# Reshaping a minibinder against a MarR-type protein

Our target is a bacterial protein with a MarR-type helix-turn-helix domain. The site we address is mostly helical and mixes hydrophobic patches with charged side chains.

Here is the target: MRKSRRTPAGDALTNLMLDLFRLNSLLLTAGDRLVAPLGLTSARWQILGAIVQVERPQPVAWLARDLGGNRQNVQRIVNDLHAEGLVAFEANPHHRRAQLVVLTDKGRRAFDAAMALQMPWVNSLSEGLAVKDLQTVHRIVAALRTKLESDVEAQT

And here is our starting minibinder: SEEEADRRAVAILEDAARNSPDPEVREVAREIIEAYRAGDPAEAARLLAGNNLEAQLDGELTLEQRAELREFLPRQMERAFRQ

The predicted pose of the binder on its target:
């Protein structure tokens, strides 16, 4: 057994991390409920968002890395979106087997509709929370991500 | 109660273990159930988080079933922390 005890910051971070797992679960469930009338889930919405955010079309492997997710899981959801006409595959002139994922017009409309529902929801959820506090939490979460990504990089 | 929620989550995993068309999903679901029943919440949490199982089952589960699996993970993590 370790001889060291957690510092006060270590204890605070431990509690924060446990709550972040619960918050993540609640956010995904809320997203499911918010976009269900559009035929979407939180997972599908996140993938549509990742496609929208890139300057140029990307293959599934790239989107999975961007989302921090498993390639096979992202591929499965992209295939479902394709079967429903929300995304299309385009030839990749640089990589024959790594097709590019793009939104269709239907996919763009579905994403825009989801964002229209998200705006009043997030405005309501944020009521009573100070902007400065939210920015501080965002900065801390970003710092933790950077630390953890450096650890993963050391394992490759 | 947590016991009732655990029973619902395990039932979802048992159905996936039997009926998912993806053999990897079937195997992971069995492993999670085994870890849970062995009283090993750390291993159950590791398998849940490492495989992102609810996302793999996105098209196979209802909204409510996805929520149940999402809540199962943090319960296992909290139990593991207490051990």
């Amino acid at each position: 057994m370790r001889k060291s005890r957690r510092t006060p910051a270590g204890d605070a971070l431990t509690n924060l991390m446990l709550d972040l797992f619960r918050l993540n679960s609640l956010l995904l469930t809320a997203g499911d409920r918010l976009v269900a009338p559009l035929g979407l889930t939180s997972a599908r919405w996140q993938i549509l968002g990742a496609i929208v955010q890139v300057e140029r079309p990307q293959p599934v492997a790239w989107l999975a890395r961007d989302l921090g997710g498993n390639r096979q899981n992202v591929q499965r959801i992209v295939n479902d979106l394709h079967a429903e006409g929300l995304v299309a595959f385009e030839a990749n002139p640089h990589h024959r087997r790594a097709q590019l994922v793009v939104l269709t017009d239907k996919g763009r409309r579905a994403f825009d509709a989801a964002m229209a529902l998200q705006m009043p929801w997030v405005n309501s959820l944020s009521e009573g929370l100070a902007v400065k506090d939210l920015q501080t939490v965002h900065r801390i979460v970003a710092a933790l991500r950077t630390k953890l990504e450096s650890d993963v990089e050391a394992q490759t | 109660s947590e016991e009732e929620a655990d029973r619902r989550a395990v039932a979802i995993l048992e159905d996936a273990a039997r009926n998912s068309p993806d053999p990897e999903v079937r195997e992971v679901a069995r492993e999670i159930i085994e870890a849970y029943r062995a009283g090993d919440p750390a291993e159950a949490a590791r398998l849940l988080a490492g495989n992102n199982l609810e996302a793999q089952l996105d098209g196979e589960l209802t909204l409510e079933q996805r929520a149940e699996l999402r809540e199962f993970l943090p319960r296992q993590m909290e139990r593991a922390f207490r051990q």

The binder's fifth helix lies along the target from Thr14 to Arg33, while its third and fourth helices reach the target's Thr41, Arg44, Asn73 and Arg76. All structures and binding outcomes here are computed, and none has been measured. We compare each variant with the running best, initially the starting design.

## R66A+E71G

Here is the call for R66A+E71G: predicted binding is down. Alanine cannot keep the salt bridge from binder Arg66 to target Asp32. Binder Glu71 only grazes the target's Ser25 and Leu26, but glycine may loosen its helix. We keep neither substitution.

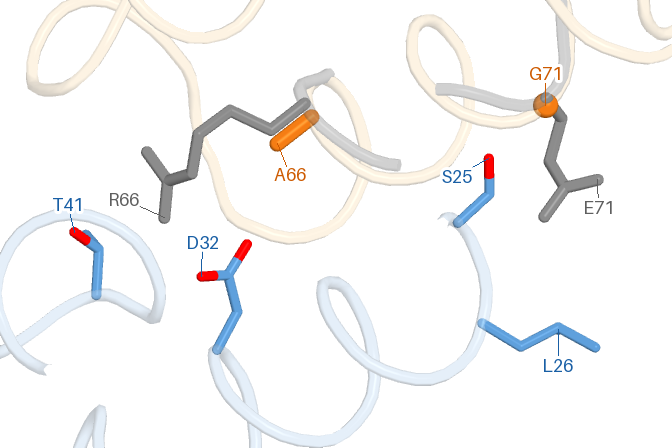
R66A+E71G near target Ser25, Leu26, Asp32 and Thr41, with old side chains gray, new ones orange and target residues blue. The close-ups each come from a single predicted structure, whose polar contacts are dashed; the description keeps to bonds found in a majority of the models.

## M77Q+F81H

Our check on M77Q+F81H shows predicted affinity sharply down. Binder Met77 rests on target Phe21, and binder Phe81 on target Arg6 and Thr14. With both made more polar, the binder cannot be placed reliably, so we cannot trace the cause and we move on without them.

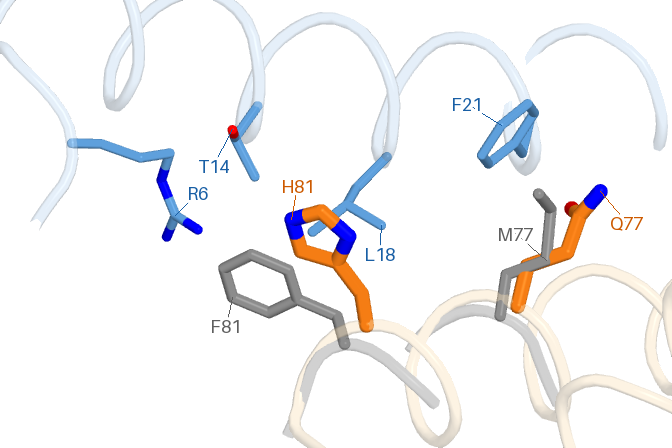
M77Q+F81H with target Arg6, Thr14, Leu18 and Phe21.

## Q56M+P74V

The flag on Q56M+P74V is a predicted affinity gain. Binder Met56 gives up glutamine's contacts with target Asn73 and Arg76. Binder Val74, however, covers the target's Phe21 as well as Arg22, and binder Glu71 now bonds to target Arg22 and Ser25. Removing a proline may let the helix settle, though neither substitution is tested alone. This becomes the running best.

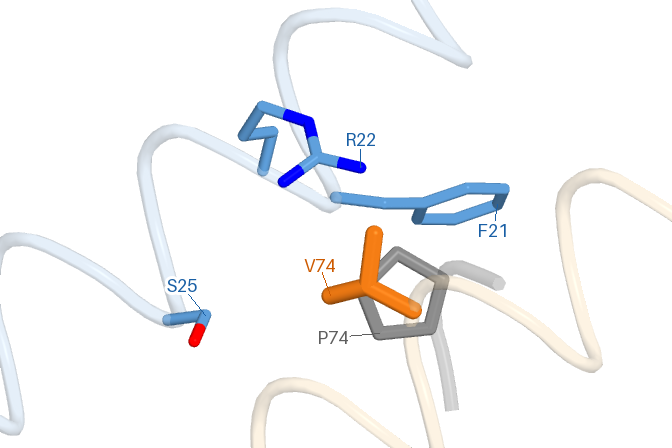
P74V with target Phe21, Arg22 and Ser25.

## A55Q+R70H

Now, when it comes to A55Q+R70H, modelled binding gets much worse. Binder Gln55 reaches the target's Ile77 and hydrogen-bonds to Arg76, where alanine had no stable contact. Binder His70 still lies against target Ser25 and Leu28, but being shorter and mostly neutral, it loses arginine's salt bridge to Asp32. That loss probably outweighs the gains, and we drop both.

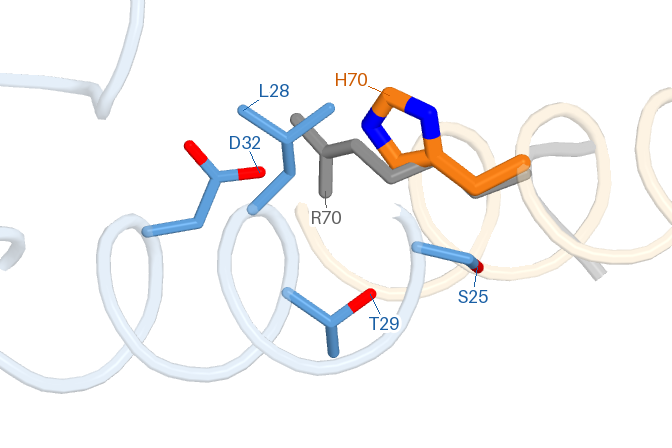
R70H with target Ser25, Leu28, Thr29 and Asp32.

## N51K+A67Q

As for N51K+A67Q, this binder is predicted to hold the target more loosely. Binder Lys51 preserves a backbone hydrogen bond to target Asn73, and binder Gln67 stays on target Thr29 while adding a hydrogen bond to Arg33. Yet binder Glu71 loses both its bonds, perhaps because the larger glutamine nudges their shared helix. Neither substitution stays.

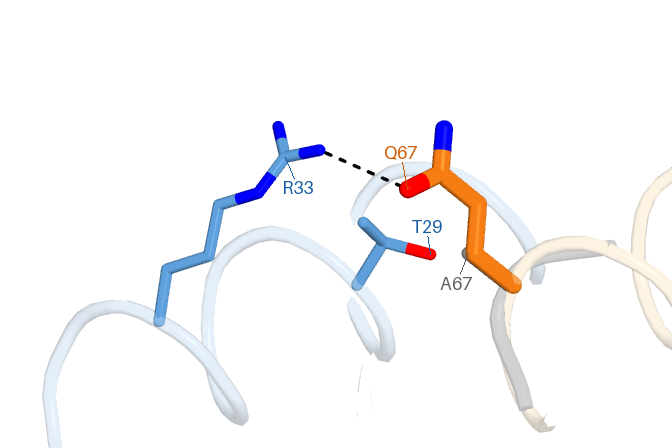
A67Q with target Thr29 and Arg33.

## R70N+V74I

Should the binder carry R70N+V74I, its predicted affinity falls steeply. No dependable binding arrangement emerges. Asparagine lacks the charge with which binder Arg70 pairs with target Asp32, and isoleucine adds bulk where binder Val74 meets target Phe21 and Arg22. Either could matter, and both are set aside.

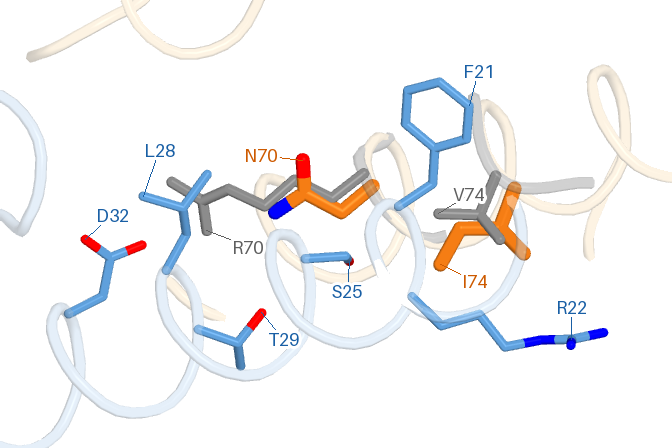
R70N+V74I with target Phe21, Arg22, Ser25, Leu28, Thr29 and Asp32.

## R66V+E71D

The call for R66V+E71D is that predicted binding is far down. Binder Val66 loses the bridge to target Asp32. Binder Asp71, one carbon shorter than glutamate, keeps target Ser25 but misses Arg22. More distant bonds to the target's Thr41, Asn73 and Arg76 also vanish, suggesting a wider shift. We discard the pair.

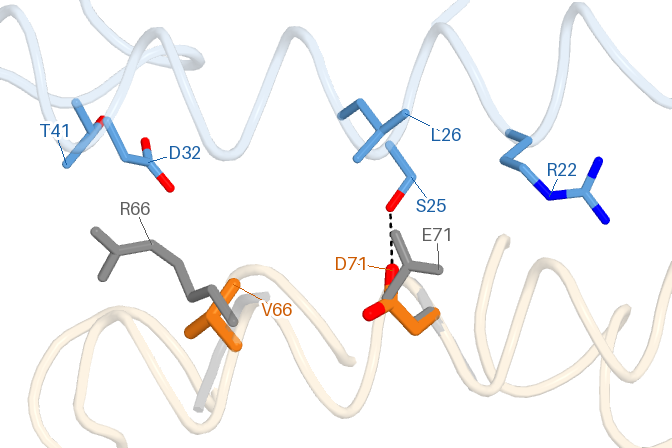
R66V+E71D with target Arg22, Ser25, Leu26, Asp32 and Thr41.

## N52V

Checking N52V, we find predicted affinity down. This binder loop position only brushes target Asn73 with either side chain, but neighbouring binder Asn51 loses its backbone hydrogen bond to that residue. The loop's shape may depend on asparagine, so Asn52 stays.

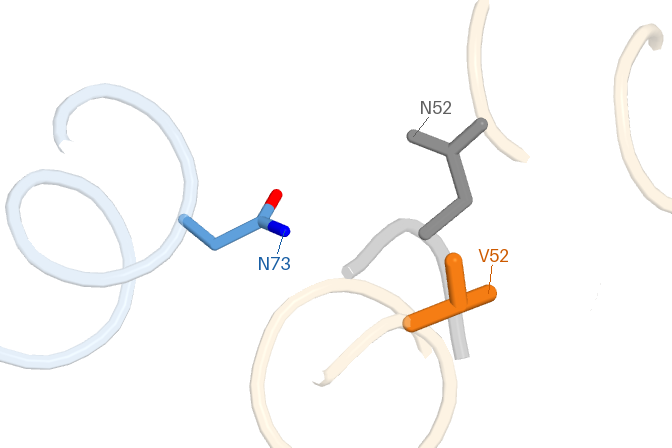
N52V beside target Asn73.

## A55I+F81E

A55I+F81E is flagged for a predicted affinity loss. Binder Ile55 gains contact with target Ile77. Binder Phe81, which in the running best covers target Thr14, Met17 and Leu18, becomes a glutamate that keeps only Leu18 and bridges to Arg6. Binder Glu71 also loses its bonds. A charge seems a poor trade for a ring on this largely hydrophobic patch, and we keep neither change.

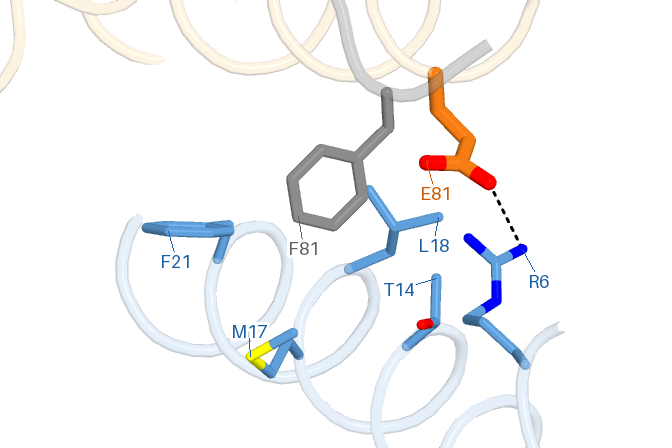
F81E with target Arg6, Thr14, Met17, Leu18 and Phe21.

## D22L+L63W

When it comes to D22L+L63W, modelled binding gets worse. Binder Leu22 leans on target Arg76 but cannot form aspartate's salt bridge. Binder Trp63 keeps leucine's contacts with target Asp32 and Arg33 and adds Thr29. The extra packing apparently does not repay the lost charge pair, or the bulk is itself unwelcome. Both are dropped.

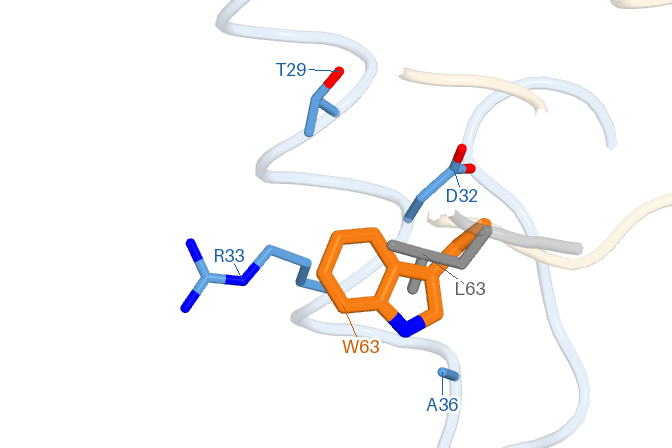
L63W with target Thr29, Asp32, Arg33 and Ala36.

## N52D+E78Q

With N52D+E78Q, the binder is predicted to grip much more loosely. Binder Asp52 remains at the fringe of target Asn73. Binder Gln78 has glutamate's shape without its charge, and the salt bridge to target Arg22 disappears. Binder Glu54 also ends up near the like-charged target Asp32. Electrostatics plausibly explains the loss, and we leave this variant behind.

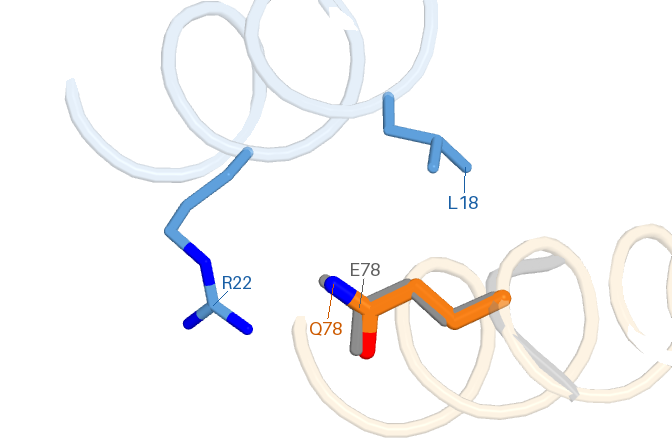
E78Q with target Leu18 and Arg22.

## L63K+R66S

Should the binder carry L63K+R66S, its expected affinity drops a long way, and its position on the target becomes uncertain. Lysine puts a positive charge where binder Leu63 sits against target Asp32 and the positive Arg33, while serine removes binder Arg66's bridge to Asp32. We cannot separate these effects, and retain neither substitution.

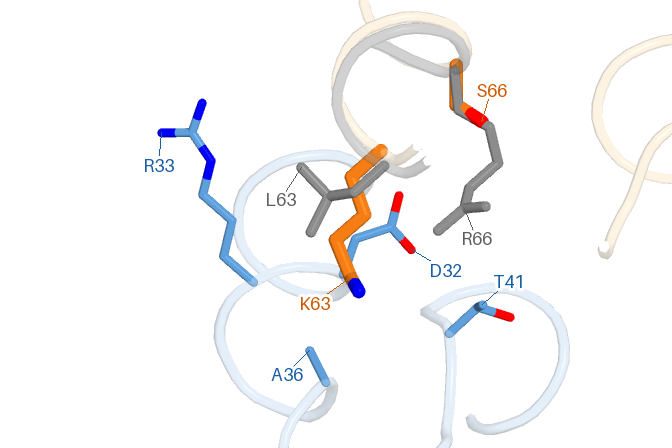
L63K+R66S with target Asp32, Arg33, Ala36 and Thr41.

## R66P+V74L

Here is the call for R66P+V74L: predicted binding is sharply down. Again there is no trustworthy complex to inspect. Proline cannot replace binder Arg66's bridge to target Asp32 and tends to break helices, while leucine may crowd target Phe21 and Arg22. The running best stands.

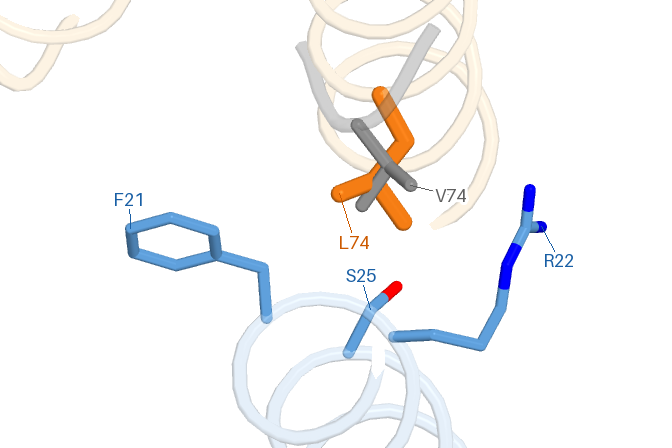
V74L with target Phe21, Arg22 and Ser25.

## M77Q+R82S

The check on M77Q+R82S puts predicted affinity up. Binder Gln77 rests on target Phe21 just as methionine does, and binder position 82 has no lasting contact before or after, so the contacts do not explain the gain. We carry both forward. The earlier M77Q+F81H result now looks more attributable to histidine, although the background also differs.

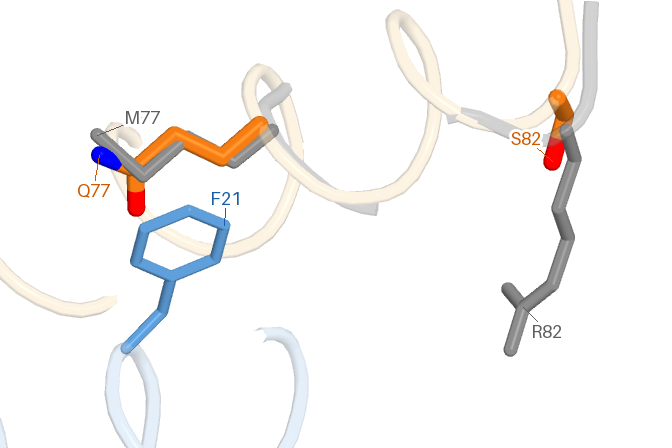
M77Q+R82S with target Phe21.

## E64S+R66Q

The flag on E64S+R66Q is a large predicted affinity loss. Binder Glu64 has only a glancing contact with target Arg33 to lose. Binder Arg66, though, bridges to target Asp32 and lies against Thr41, whereas glutamine scarcely reaches Asp32. Binder Asp58 also lets go of Thr41, suggesting that the arginine supports this corner. We keep neither.

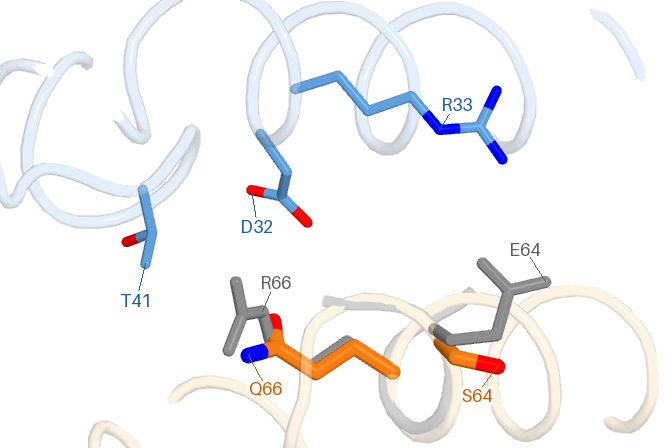
E64S+R66Q with target Asp32, Arg33 and Thr41.

## A55F+R70P

Now, for A55F+R70P, modelled binding gets far worse. Binder Phe55 fills a hydrophobic pocket formed by the target's Ala43, Ile47, Leu67, Val74 and Ile77, which alanine hardly enters. Binder Pro70, however, keeps only target Ser25, losing Leu28, the Thr29 hydrogen bond and the Asp32 bridge. Proline within a helix could mask any benefit from the ring. The pair is dropped.

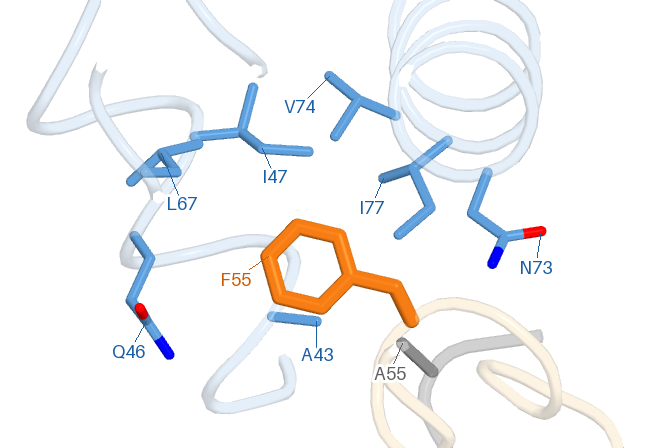
A55F with target Ala43, Gln46, Ile47, Leu67, Asn73, Val74 and Ile77.

## A55Y

As for A55Y, this binder is predicted to hold the target more tightly. Where alanine only grazes target Ile77, binder Tyr55 nestles against the target's Ala43, Asn73, Val74 and Ile77 and hydrogen-bonds to Gln46. Binder Asp58 also gains contact with Ile77. This substitution stands alone, so it earns the credit, probably by matching a hydrophobic pocket with a polar edge. We keep it.

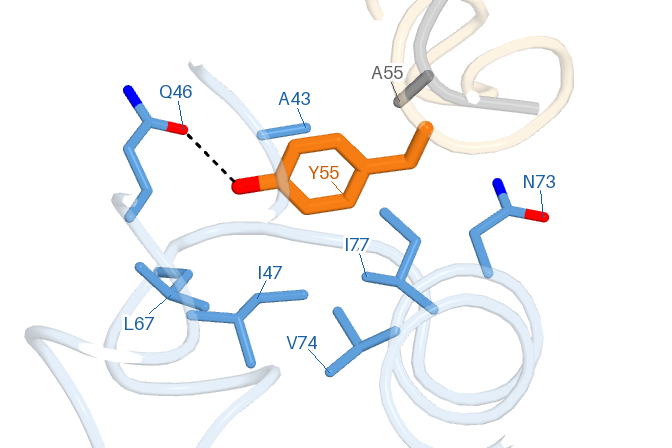
A55Y with target Ala43, Gln46, Ile47, Leu67, Asn73, Val74 and Ile77.

## What this target wants

The best design overall carries A55Y+Q56M+P74V+M77Q+R82S. Its interface is modelled with confidence, and it is predicted to bind far better than the start.

Here is its sequence: SEEEADRRAVAILEDAARNSPDPEVREVAREIIEAYRAGDPAEAARLLAGNNLEYMLDGELTLEQRAELREFLVRQQERAFSQ

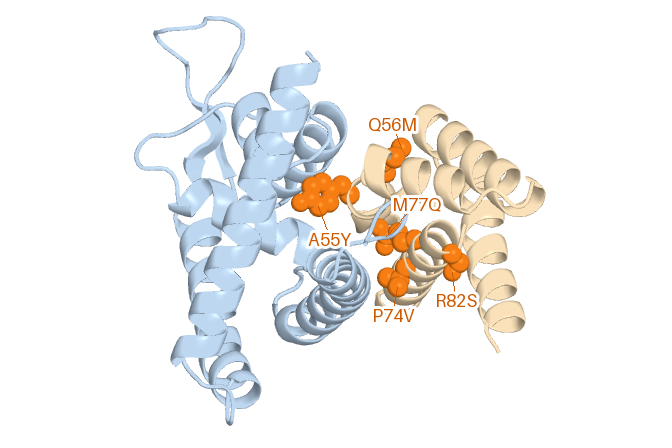
The whole final complex, with the target pale blue, the binder pale orange and side chains that differ from the start as orange spheres.

The predictions favor charge pairing along the binder's fifth helix: Arg66 and Arg70 for target Asp32, and Glu71 and Glu78 for target Arg22. Every variant replacing either arginine fares worse, although each includes a second substitution. Elsewhere, binder Asp58 pairs with target Arg44, and binder Asp22 with target Arg76.

They also favor aromatic rings at two spots: binder Tyr55 between target Gln46 and Ile77, and binder Phe81 across target Thr14, Met17, Leu18 and Phe21. Between them, modest side chains appear to suit the binder's Leu63, Ala67 and Val74, and its Gln77 shows that a polar residue can rest on target Phe21. Binder Asn52 seems to support the backbone bond from Asn51 to target Asn73, which Met56 also touches in the final model.

Finally, the predictions argue against neutralizing or shortening those charged side chains, making binder position 81 polar, or putting proline or glycine in the fifth helix. An added contact helps little if established ones are lost along the way.